User: How can a helical binder grip a site that mixes arginines and aspartates with exposed tryptophan and proline, where charges need partners and nonpolar surfaces need cover? The target is a HAD domain-containing protein from Pseudonocardiaceae.

Target: MNTLVFLDIDGVLNPWAAQVCPPGYTEHRWRARKAWLSSAHGPALLALAERVDVELVWASSWAGDANVLAGKAIGLPPLRAVTFAGPHADTGPEWKFAAVGRFAYGRPLVWFDDDFDLRPGARERFLRRRDQPTLLVPVDPAVGLTQEHLDAVAG

Starting minibinder: SEKEALYEERKEAAKKALKAFNIDDPELAREIDDALEKIYKKSVRKDIPLDELRRDLQGAFSEFMISVKRILYERKKRQ

The two are predicted to dock like this:
Amino acid sequence: MNTLVFLDIDGVLNPWAAQVCPPGYTEHRWRARKAWLSSAHGPALLALAERVDVELVWASSWAGDANVLAGKAIGLPPLRAVTFAGPHADTGPEWKFAAVGRFAYGRPLVWFDDDFDLRPGARERFLRRRDQPTLLVPVDPAVGLTQEHLDAVAG
Amino acid sequence: SEKEALYEERKEAAKKALKAFNIDDPELAREIDDALEKIYKKSVRKDIPLDELRRDLQGAFSEFMISVKRILYERKKRQ
């Protein structure tokens, strides 16, 4: 496995911008969190990882809850997760890019997220620093992750 | 205390996020303040471990950030 596939939760697996819980999704509530999630996503992501021989990695502010809550709900085994250390680590001027870049240093990456342009200039600075194949796949937070997004990952 | 420091840090983070994104929404500001305070006061009253407090504050902050992102999303739709 050489390519890393980074996966966000909110906006990607959880279409928080939809007006109502979309067809094929169910509402999941935990003490401090809620999300609309689809049990179809886990199998689809695992099929992708096997077909393209890639590693799936969480790139989400959910931290440990990514595996024990979201991943479990959609049928994923435990994944490695990017750590966003420090206060405001994913709301600062570089957003998630610095941490993802360190995690993926020297490796090709694909990344599904709804917020690549949240912080001005951060995406452009990140792409300028990348010396390996890099595909950023923007996901509409009103729709969530689709098979079309997954099919964009080249074998 | 460590609990109080963590709570105060999350409060400041919420204020900074609203400023960083130019959001003037008193109801949202009150909602996150109330959510964080409720979590903190419960942690003191029930002697909740620090790691559990951190997780609960982080979850509440994540929900607040979805609300922030919803506001930004609606701004983009208008322009």

Model: The binder's helix 3 runs past target R31, R33, D10 and W16, while helix 1 meets target P87 and L118. All structures and binding changes here are computational predictions, not observations.

User: What do the binder edits R10K and E52A do?

Model: Together they are computed to be neutral. K10 loses a marginal contact with target P87, and A52 gives up a salt bridge to target R31, which therefore seems dispensable.

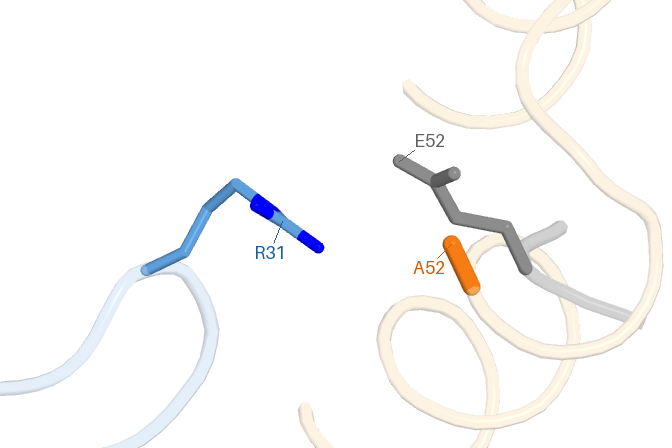
E52A beside target R31, with the old side chain gray, the new one orange and target residues blue. Each close-up shows one of several predicted models, with close polar atoms joined by dashes; the description keeps to bonds found in a majority of the models.

User: And E52Y with G59D?

Model: No real change is predicted. D59 forms salt bridges with target R31 and R33 but approaches the like-charged target D65. Binder positions 52 and 56 lose their bridges to R31, so gains and losses may cancel.

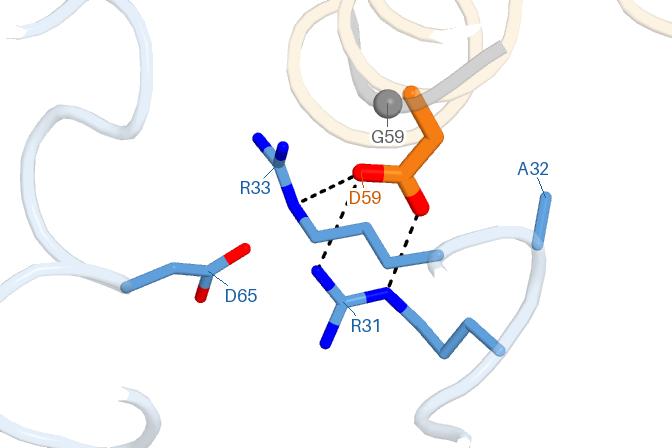
G59D with target R31, A32, R33 and D65.

User: What about E63Q and R70L?

Model: This variant is computed to be favorable and becomes the best design so far. Q63 keeps the contact with target R33 and the hydrogen bond to target K34's backbone. L70 loses a backbone hydrogen bond to target W16 but still lies against it. Leucine may suit that aromatic surface, though neither edit is isolated.

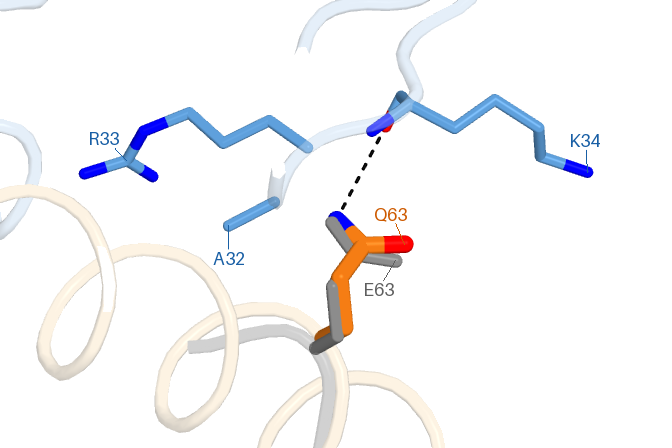
E63Q with target A32, R33 and K34.

User: Building on that, E9Q and S62A?

Model: They are computed to be strongly unfavorable. Q9 loses a faint contact with target P87, and A62 cannot make serine's hydrogen bond to target R33. Stranding a polar partner could be costly, but E9Q may contribute.

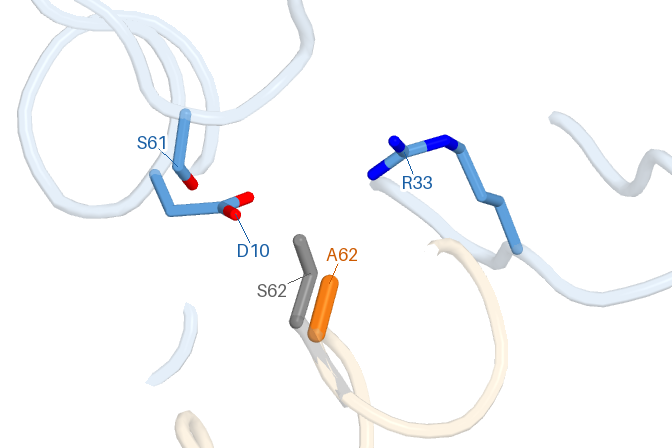
S62A with target D10, R33 and S61.

User: How do A13H and Q58L fare?

Model: The computed effect is neutral. H13 touches target P87 as alanine does, and L58, like glutamine, only grazes the region around target S61.

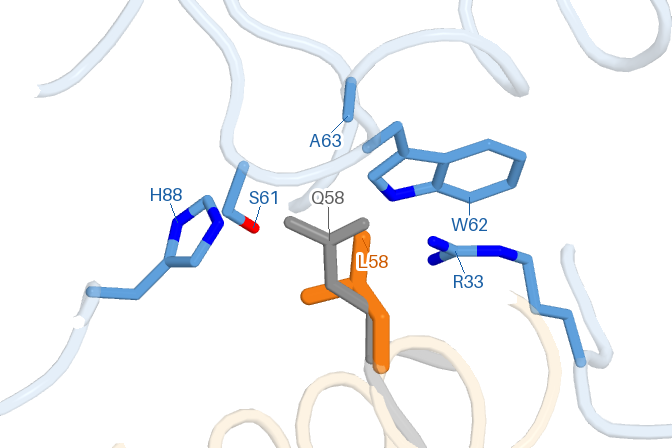
Q58L with target R33, S61, W62, A63 and H88.

User: What happens with E52K and F61Y?

Model: Predicted binding stays about level. K52 replaces a salt bridge with a like charge near target R31, again suggesting that this bridge matters little. Y61 preserves the ring contact with target P87.

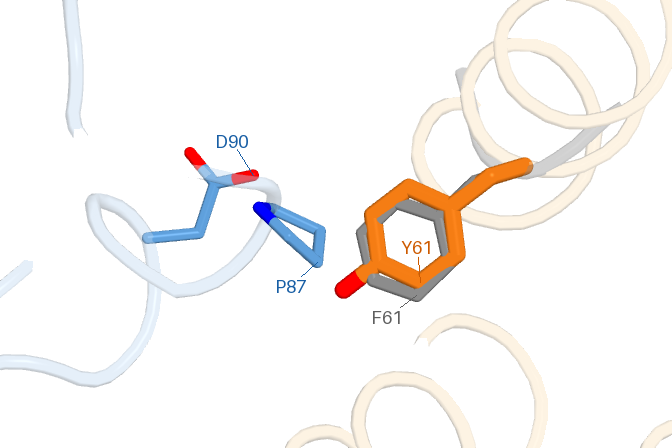
F61Y with target P87 and D90.

User: And S62N with M65L?

Model: This pair is also computed to be neutral. N62 retains the hydrogen bond to target R33 and adds one to target S61, while L65 sits closer against target D90, without evident benefit.

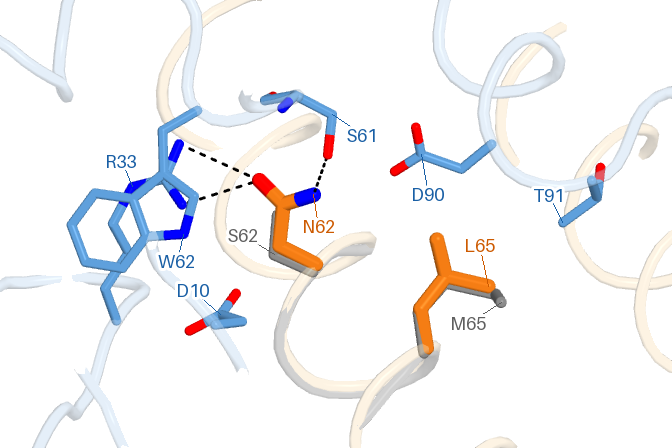
S62N and M65L with target D10, R33, S61, W62, D90 and T91.

User: What of E9I and I66T?

Model: The result is computed to be very unfavorable. I9 gains contact with target P87, but T66 keeps only target W16, losing isoleucine's contact with target D10. The smaller, more polar threonine may fill this spot poorly, although binder E9 changes too.

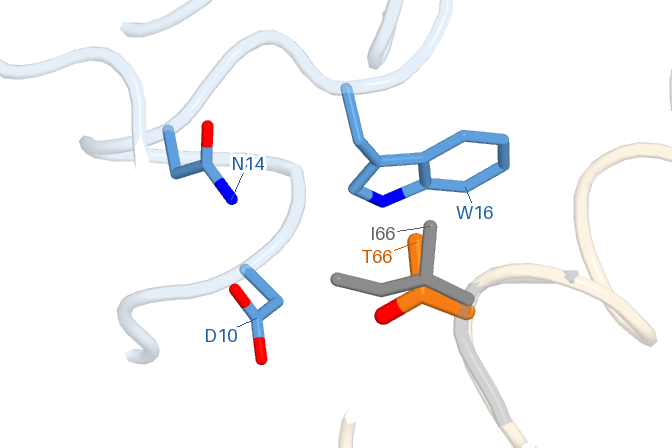
I66T with target D10, N14 and W16.

User: And A17S with I66Y?

Model: They are computed to be strongly unfavorable. Binder A17 originally brushes target T91, and I66 rests against target D10 and W16. The variant cannot be placed reliably, so its contacts are unknown and crowding by tyrosine is only a guess.

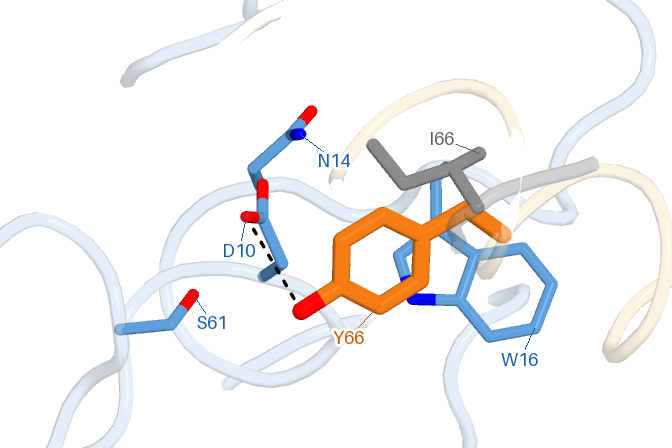
I66Y with target D10, N14, W16 and S61.

User: What do R10Y and G59A do?

Model: The pair is computed to be favorable, making this the best design so far. Y10 takes over arginine's contact with target P87, and A59 reaches target R31 and R33 where glycine hardly touches anything. Aromatic rings suit proline, and alanine supports a helix better than glycine, so either could help.

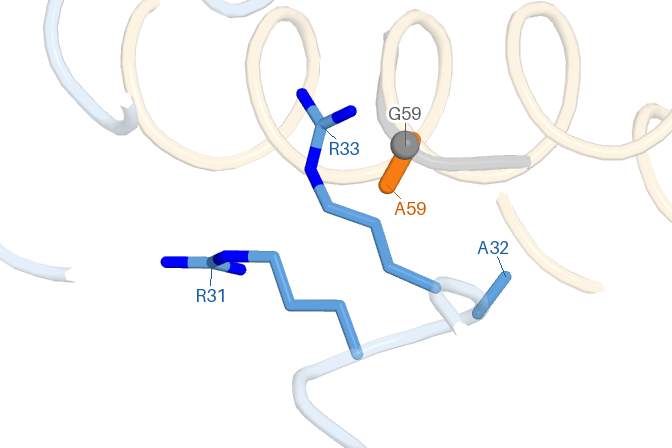
G59A with target R31, A32 and R33.

User: From there, I66G and L70Q?

Model: The computed change is sharply unfavorable. G66 abandons target D10 and W16, while Q70 keeps W16 but loses target A17. Nonpolar cover shrinks, and glycine may also loosen the helix.

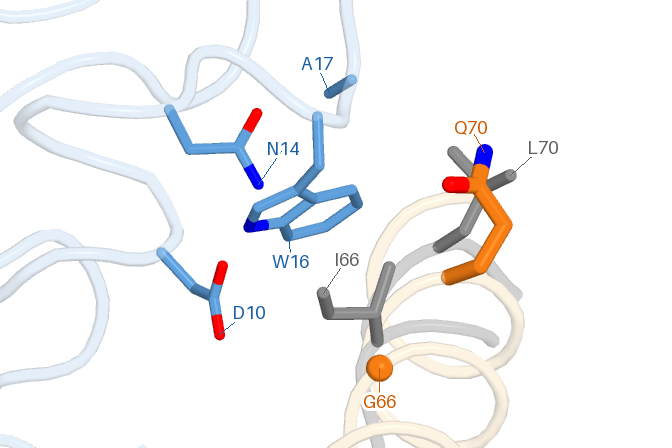
L70Q and I66G with target D10, N14, W16 and A17.

User: How about Y10S and I66F?

Model: These too are computed to be highly unfavorable. S10 largely lets go of target P87. F66 still touches target D10 and W16, but binder Q58 and Q63 lose hydrogen bonds, perhaps because the ring shifts the helix. Either edit could be responsible.

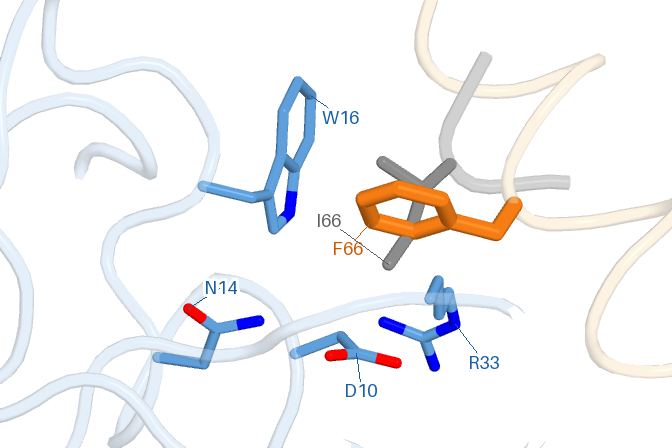
I66F with target D10, N14, W16 and R33.

User: And A59G with L72A?

Model: This variant is computed to be unfavorable. G59 gives up alanine's fit against target R31 and R33, while A72 loses only a glancing contact with target L118. That points toward the methyl at 59, without isolating it.

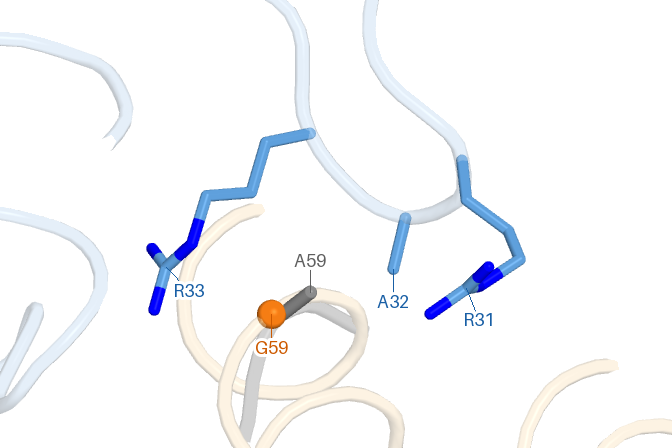
A59G with target R31, A32 and R33.

User: What about R55S and M65Y?

Model: They come out neutral in the prediction. S55 loses a salt bridge to target D65 but also removes a like charge near target R31, possibly an even trade. Y65 loosens methionine's contact with target D90 and T91.

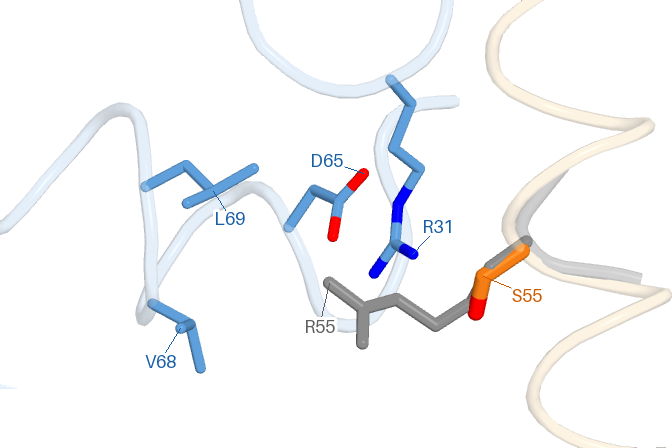
R55S with target R31, D65, V68 and L69.

User: And F61L with S62T?

Model: Little change is computed. L61 still covers target P87, exchanging target T91 for A89, and T62 keeps the hydroxyl's hydrogen bond to target S61.

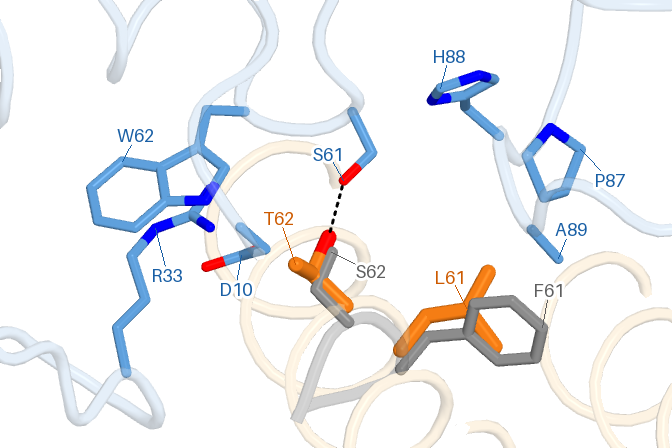
S62T and F61L with target D10, R33, S61, W62, P87, H88 and A89.

User: What do F61H and I66D give?

Model: Their effect is computed to be strongly unfavorable. H61 stays against target P87 and hydrogen bonds to its backbone, but D66 puts a carboxylate beside target D10. Repulsion is plausible, though uncharged replacements also fare badly, suggesting that isoleucine's shape matters too.

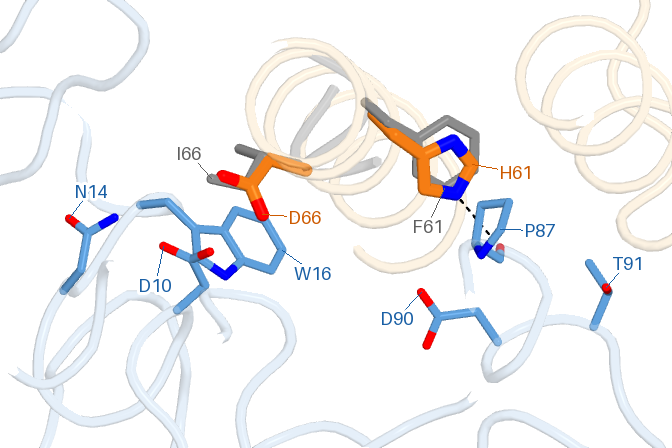
I66D and F61H with target D10, N14, W16, P87, D90 and T91.

User: And A59D with Y73I?

Model: The combination is computed to be unfavorable. D59 trades alanine's snug contact with target R31 for salt bridges to R31 and R33, again near target D65. I73 keeps target W16 but loses A17, P141 and the hydrogen bond to D140. Since D59 appears earlier in a neutral variant, tyrosine's loss is the likelier cause.

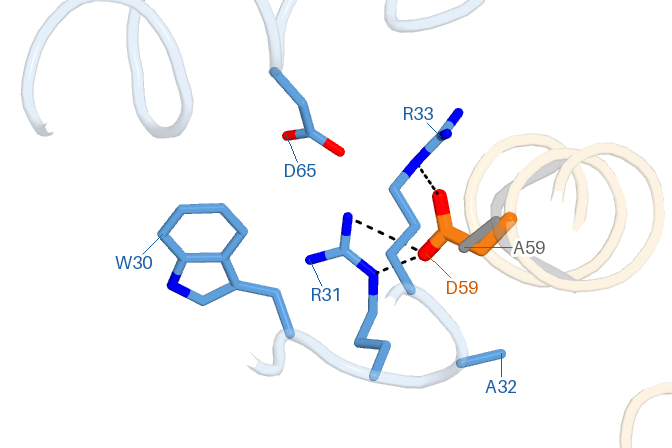
A59D with target W30, R31, A32, R33 and D65.

User: What about A20Y and F61Y?

Model: They are computed to be neutral. Y20 turns a faint contact with target R119 into a hydrogen bond, and Y61 bonds to target P87's backbone. Binder Q58 and K69 lose polar contacts, perhaps offsetting this.

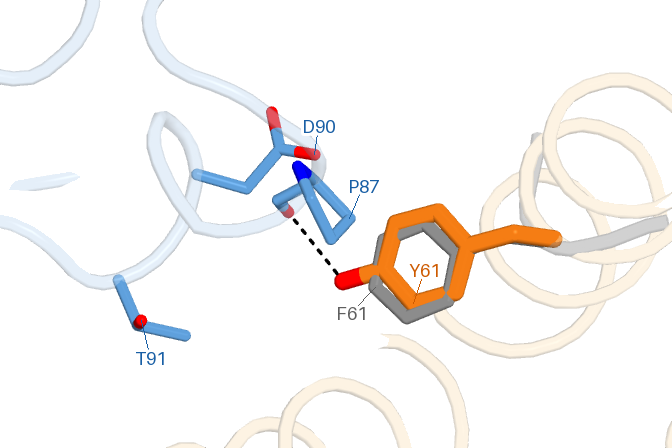
F61Y with target P87, D90 and T91.

User: Which design is best overall, and what does this target want?

Model: The best carries R10Y, G59A, E63Q and R70L, and is computed to be much more favorable than the start.

Final sequence: SEKEALYEEYKEAAKKALKAFNIDDPELAREIDDALEKIYKKSVRKDIPLDELRRDLQAAFSQFMISVKLILYERKKRQ

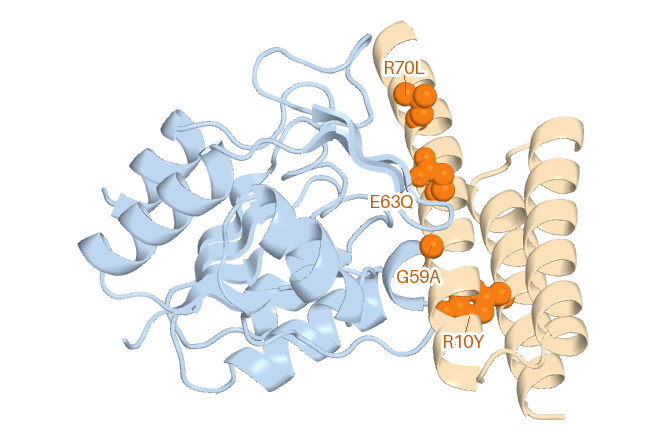
The final complex, with the target pale blue, the binder pale orange and side chains that differ from the start as orange spheres.

The predictions favor close nonpolar fit over extra salt bridges, though paired edits leave individual credit uncertain. Binder I66 looks central against target D10 and W16: every variant making it smaller, aromatic or acidic is computed to be strongly unfavorable. Binder L70 and Y73 extend the cover over W16, with tyrosine also reaching target D140, and binder K69 pairs with target D114 and D115.

Elsewhere, the predictions favor alanine at binder position 59 against target R31 and R33, a small hydrogen-bonding side chain at 62, glutamine at 63 by target K34's backbone, and tyrosine at 10 with an aromatic or leucine at 61 against target P87. Positions 52, 55 and 65 appear tolerant. The predictions argue against replacing I66 or Y73, glycine at 59 and alanine at 62. Changing binder E9 also warrants caution, since both its replacements accompany large predicted losses that its own contacts do not explain.